Researcher: The target is a RidA family protein from Pseudomonadota: MTTYKTYKPEGVSDPYGSYVHGIEPPIGSRMVFLSGQIPVAPDGTVPDTMEEQAAICWQNIEAILKAAGLGIENIVRTTQYLTDASKYPEANAVRAKYLGDHRTASVSITVPGLIEPNWMIEIDAIAAAPE

The starting binder is this minibinder: SKKKYFPIFKFKNEKGEEVYVLTPDDDEPRYFAVYKDGGKLKEKELSKEELIELWYEGLENYINEILNR

The two are predicted to dock like this:
């Protein structure tokens, strides 16, 4: 388990979820920027639920990290793009399962739509690897 | 071994009690609210409709706290 320095400043309201206000990888860390992951399964299908779609996005993130020699514990930032704000707790439940005890800086934002109308979520990430 | 739960969010309800909304490490998505009622720990499994209701209740309380500072 990799634990980076996190920040909890006075005068800033506590997070309303399982995230941190700031996270700092060690100086000189190798940075990996992941493209947004779409909820398309390897066979080209798109599931009907937020939970299934988010899981595909996270599975893709895991695979990209593995190719870079990294894991979930190296993520410092995530951004979730949702098309329906009422689905935030479902998406965050999936995120919590994949992150486990690891915490990142995070943004979740509702957008008018994604490239395909049936995509409910897209997720990108930034990772850091200490030397 | 023991079932692991992952926190999604928490808030204080109208009675001032902390409500924790959790998801277990199951293959099937399930959602639970955990809170104290009269000093006793209570657990309730949530439908998706109840999950969404608690999400908005928590968000409203969070926003009201910020605005009333």
């Amino acid at each position: 388990m990799t634990t980076y320095k996190t920040y909890k400043p006075e005068g800033v309201s506590d997070p309303y979820g399982s995230y941190v206000h700031g996270i700092e990888p060690p100086i000189g860390s190798r940075m990996v920027f992941l493209s947004g992951q779409i909820p398309v399964a390897p066979d080209g299908t798109v599931p009907d639920t937020m939970e299934e779609q988010a899981a595909i996005c996270w599975q893709n993130i895991e695979a990209i990290l593995k190719a870079a020699g990294l894991g979930i514990e190296n993520i410092v930032r995530t951004t979730q793009y949702l098309t329906d704000a009422s689905k935030y707790p479902e998406a965050n439940a999936v995120r919590a399962k994949y992150l486990g005890d690891h915490r990142t800086a995070s943004v979740s934002i509702t957008v008018p739509g994604l490239i395909e109308p049936n995509w409910m979520i897209e997720i990108d990430a930034i990772a850091a690897a200490p030397e | 071994s023991k079932k692991k739960y992952f926190p999604i969010f928490k808030f204080k309800n109208e009675k001032g009690e902390e409500v924790y909304v959790l998801t277990p490490d199951d293959d099937e998505p399930r959602y639970f609210a955990v809170y104290k009622d009269g000093g006793k720990l209570k657990e309730k499994e949530l439908s998706k409709e109840e999950l969404i209701e608690l999400w908005y209740e928590g968000l409203e309380n969070y926003i009201n706290e910020i605005l009333n500072r």

Modeller: Every structure and outcome here is a prediction, and none has been measured.

Researcher: After P29->T and L51->I, does the binder hold the target more or less avidly?

Modeller: Far less avidly, the prediction suggests. Binder loop residue P29 rests against the target's E51, and helix residue L51 against its P89. The variant finds no reliable placement, so neither replacement can be singled out.

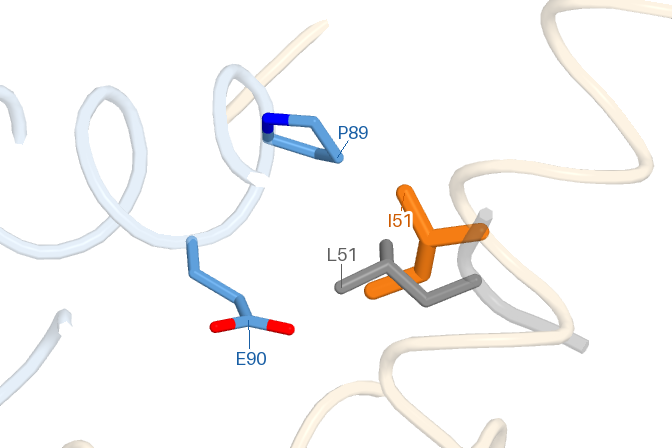
L51->I overlaid on the earlier pose near target P89 and E90, with the old side chain gray, the new orange and target residues blue. Throughout, dashed lines are the polar contacts of just the one model drawn; the text counts only contacts that most of the models share.

Researcher: Would P7->E with D26->E improve on the parent sequence?

Modeller: Yes, a predicted improvement, and both carry forward. Position 7, in the binder's first strand, keeps its backbone hydrogen bond to target S18. In the loop, E26 gains one to target K97, which D26 only grazes. Binder P24 and Y62 each lose a hydrogen bond, though, so the contacts don't fully explain the gain.

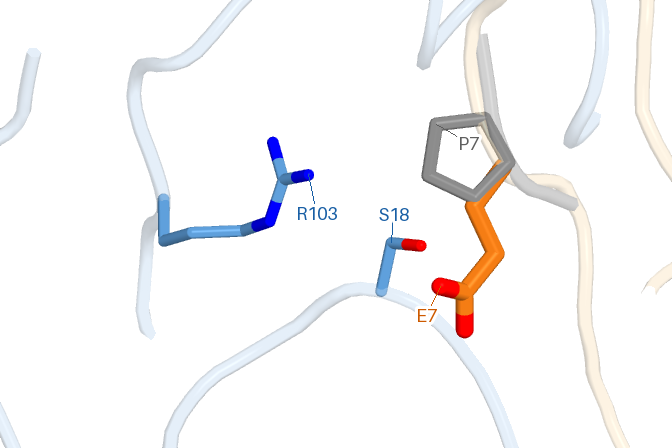
P7->E beside target S18 and R103.

Researcher: What do E7->M and T23->D do to binding?

Modeller: Decline, predicted to be steep. M7 keeps the bond to target S18. On the second strand, D23 forms a salt bridge with target K97 but gives up threonine's contact with target A93. A charge may be costly beside that nonpolar patch.

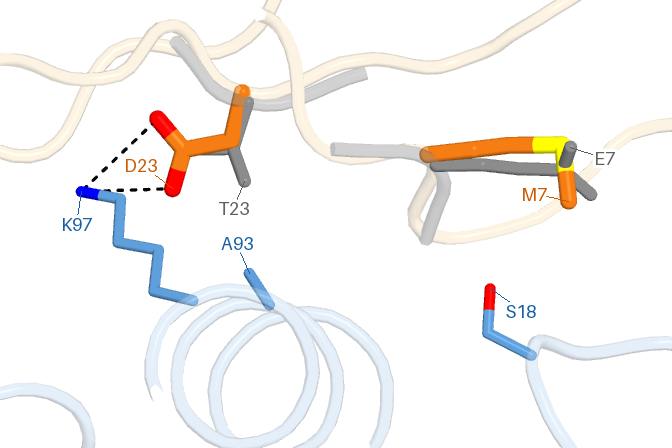
T23->D and E7->M with target S18, A93 and K97.

Researcher: Is binding tighter or looser after K48->S and L59->M in the helix?

Modeller: Looser, as modelled. M59 meets target Y16 much as leucine does. The short, neutral S48 loses lysine's salt bridge to target E51 and hardly reaches target E90, which looks the likelier cause.

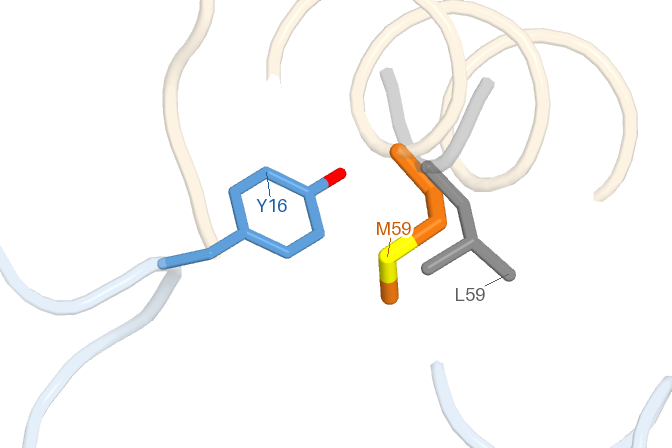
L59->M beside target Y16.

Researcher: Would T23->D with K48->H give us a better hit?

Modeller: No, a large predicted setback, with no dependable pose. Histidine is shorter than lysine and mostly uncharged, so it probably serves target E51 poorly. D23 has now appeared in two sharp declines, though never alone.

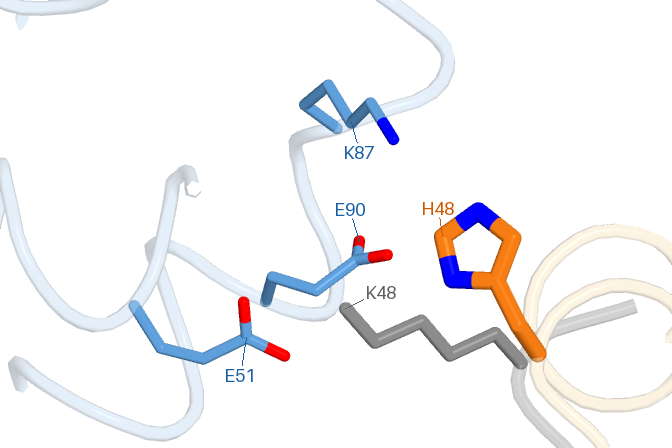
K48->H near target E51, K87 and E90.

Researcher: A verdict on F6->A with Y56->F?

Modeller: Decline, by prediction. The binder's F6 ring lies across target A96, K97 and G100, while alanine reaches only A96. In the helix, F56 still touches target S86 but lacks the hydroxyl that bonds to its backbone. Either loss could matter.

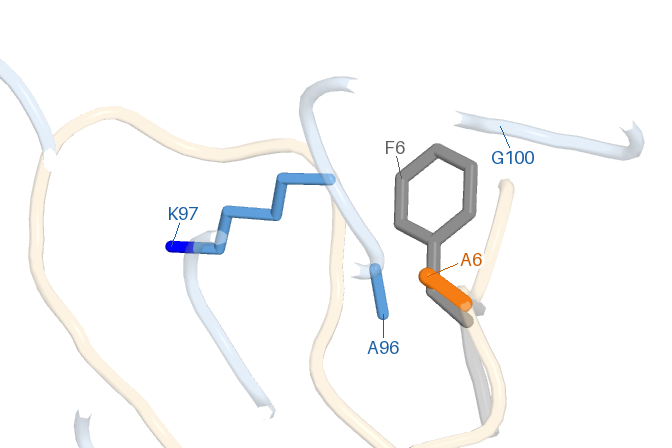
F6->A with target A96, K97 and G100.

Researcher: Does the grip strengthen or weaken after F6->V and E7->L?

Modeller: It is expected to weaken. Valine covers target A96 and K97 but misses G100, while L7 keeps the backbone bond to target S18. Position 6 may need a larger side chain.

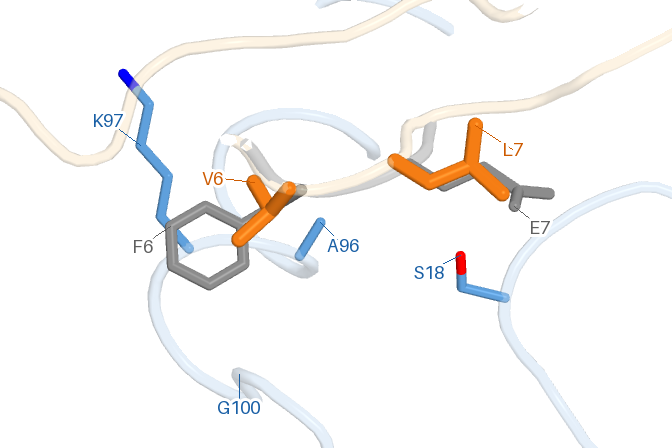
F6->V and E7->L with target S18, A96, K97 and G100.

Researcher: Would we gain by taking I8->T and L59->F?

Modeller: No, the computed setback is large. I8, on the first strand, nestles against target P89, N92 and A93. Threonine gains a backbone hydrogen bond with N92 but packs only against A93. F59 keeps its contacts with target Y16. Lost nonpolar coverage or the bulkier ring could be responsible.

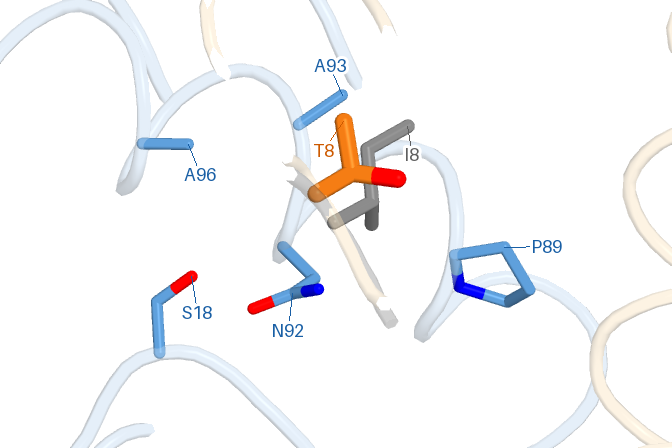
I8->T among target S18, P89, N92, A93 and A96.

Researcher: How would you sum up P24->S, D25->S, P29->M and L51->F together?

Modeller: Improvement, in the prediction, and all four enter the parent sequence. M29 extends beyond proline's contact with target E51 to A93, V94 and K97. F51 adds target A93 to leucine's contact with P89. Both serines merely brush target K97. Elsewhere, binder D27 gains a backbone bond to K97, and binder K48 a salt bridge to target E90. Fuller nonpolar coverage of the target helix is a plausible reason, though no replacement is isolated.

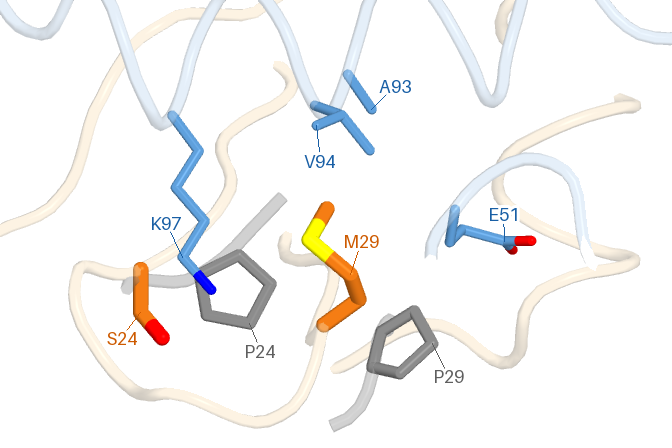
P29->M and P24->S with target E51, A93, V94 and K97.

Researcher: More or less avid after I8->V and L67->R?

Modeller: Apparently neither; predicted binding is about level, so the parent sequence stays. Valine preserves the backbone pairing with target S18 and the contacts with target A93 and A96, adding N92 and another bond to S18. Position 67 has no lasting target contact either way.

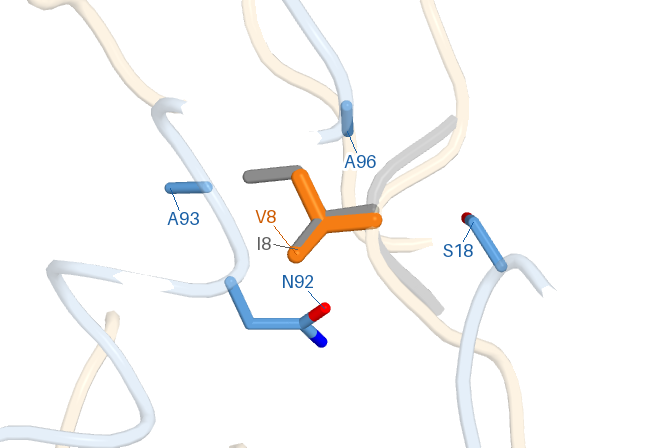
I8->V among target S18, N92, A93 and A96.

Researcher: Would F6->M with L59->I be a better choice?

Modeller: No, a modelled setback. M6 touches target K97 and G100 as phenylalanine now does, and I59 retains leucine's contacts with target Y16. The contacts leave this unexplained, although side-chain shape may matter.

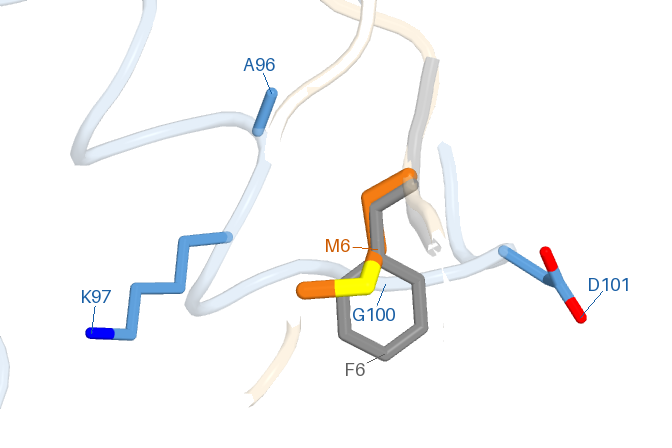
F6->M near target A96, K97, G100 and D101.

Researcher: Your verdict on K48->R and G58->A?

Modeller: Decline, as computed. Arginine keeps the salt bridges to target E51 and E90 but no longer packs against E90. In the helix, A58 presses on target Y16, which glycine scarcely meets, and binder I8 loses its backbone pairing with target S18. The added methyl might nudge that target loop, or arginine might fit less well.

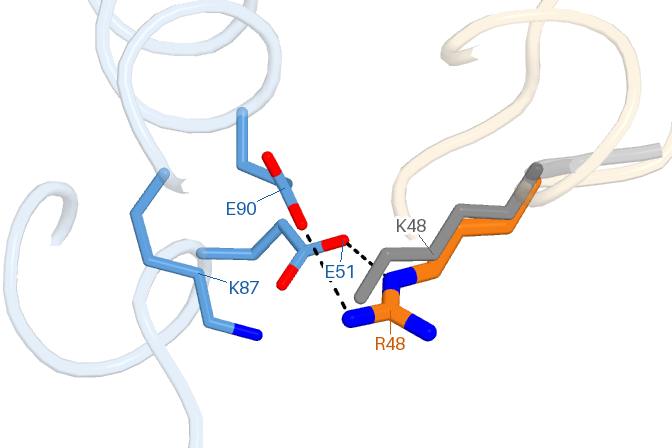
K48->R with target E51, K87 and E90.

Researcher: Does binding rise or fall after E7->Q and F9->W?

Modeller: It is predicted to fall. Q7 makes a backbone bond to target S18, which E7 by now only skims, and W9 adds a hydrogen bond to the first strand's packing on target Y16. Yet binder F51, W55 and Y56 each lose a contact with the target helix. Perhaps the larger ring shifts the binder.

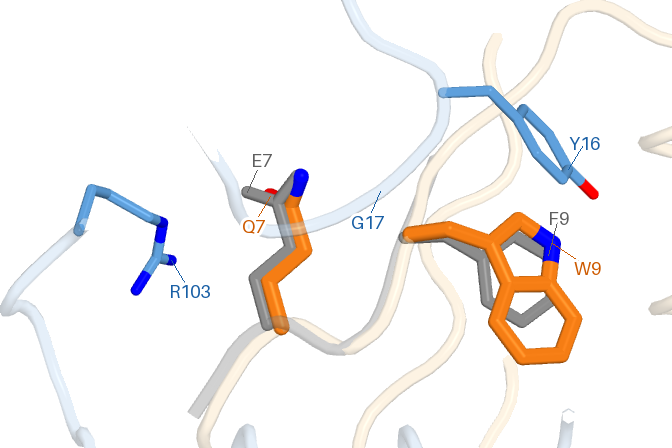
E7->Q and F9->W near target Y16, G17 and R103.

Researcher: Would F9->D with Y62->E advance our hit?

Modeller: No, a setback in the prediction. D9 largely lets go of target Y16. In the helix, E62 still touches Y16 but loses tyrosine's contact with target S13 and its bond to the backbone of target D14. Carboxylates are probably poor substitutes for rings around Y16.

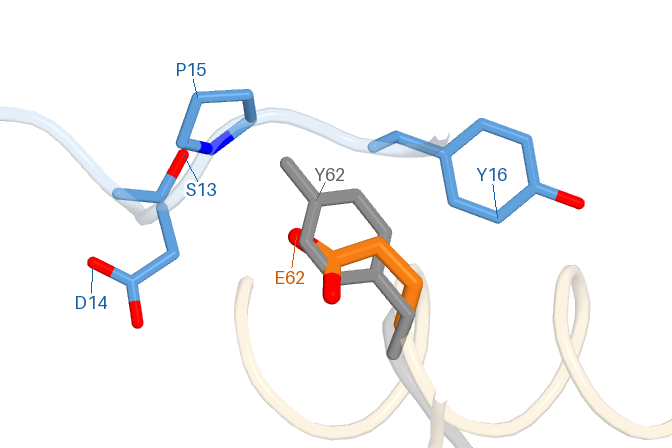
Y62->E with target S13, D14, P15 and Y16.

Researcher: And K3->P with T23->V?

Modeller: Improvement, as modelled, and both are kept. Loop position 3 makes no lasting target contact before or after. Valine replaces threonine's hydroxyl with a methyl and adds target A96 to the contact with K97. A nonpolar preference here would fit the aspartate declines, though proline could also help by stiffening its loop.

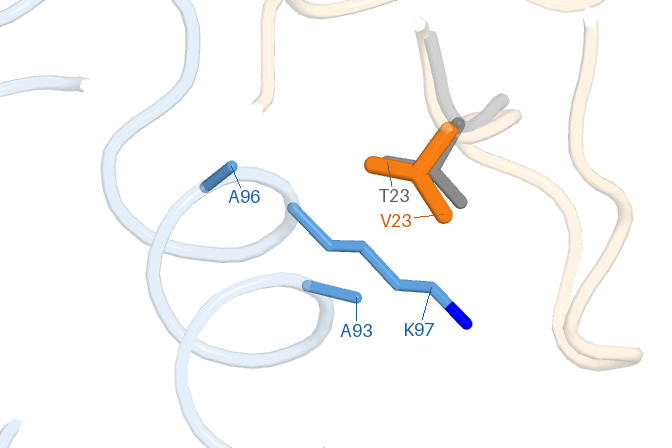
T23->V with target A93, A96 and K97.

Researcher: After F9->R, S25->W, M29->F and Y62->L, is binding more or less avid?

Modeller: Far less, by prediction, and no trustworthy pose emerges. The step removes two rings that flank target Y16, stiffens the side chain lying on target E51, A93 and V94, and adds bulk near target K97. Any of these could contribute.

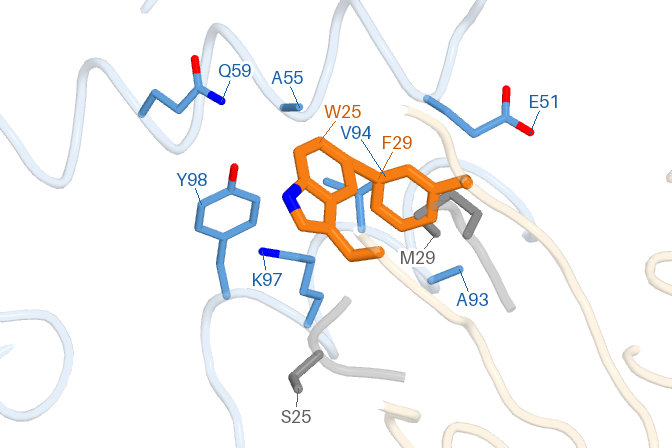
M29->F and S25->W near target E51, A93, V94 and K97.

Researcher: Which design comes out best overall?

Modeller: The one carrying K3->P, P7->E, T23->V, P24->S, D25->S, D26->E, P29->M and L51->F. It is predicted to be far better than the start, with a confidently modelled interface: SKPKYFEIFKFKNEKGEEVYVLVSSEDEMRYFAVYKDGGKLKEKELSKEEFIELWYEGLENYINEILNR

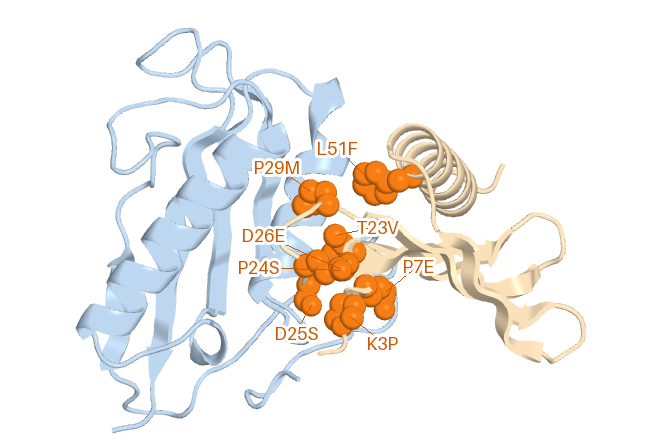
The final complex, target pale blue and binder pale orange, with side chains changed from the start as orange spheres.

Researcher: What does this target want from a binder?

Modeller: Replacements always came in groups, so each preference is an inference. The predictions favor nonpolar coverage of the target helix from P89 to K97, using binder I8 or V8, V23, M29, Y31, F51, W55 and Y56, with the F6 ring over target K97 and G100. Around target Y16 they favor binder F9, W55, L59 and Y62.

For polar contacts, they favor lysine at binder position 48, between target E51 and E90, and backbone hydrogen bonds from binder 7 and 8 to target S18, and from binder 26 and 27 to target K97.

They disfavor shrinking binder F6, polar side chains at 8, aspartate at 23, and charges in place of the rings at 9 and 62. An extra hydrogen bond or salt bridge is no assurance of better predicted binding when packing is lost alongside it.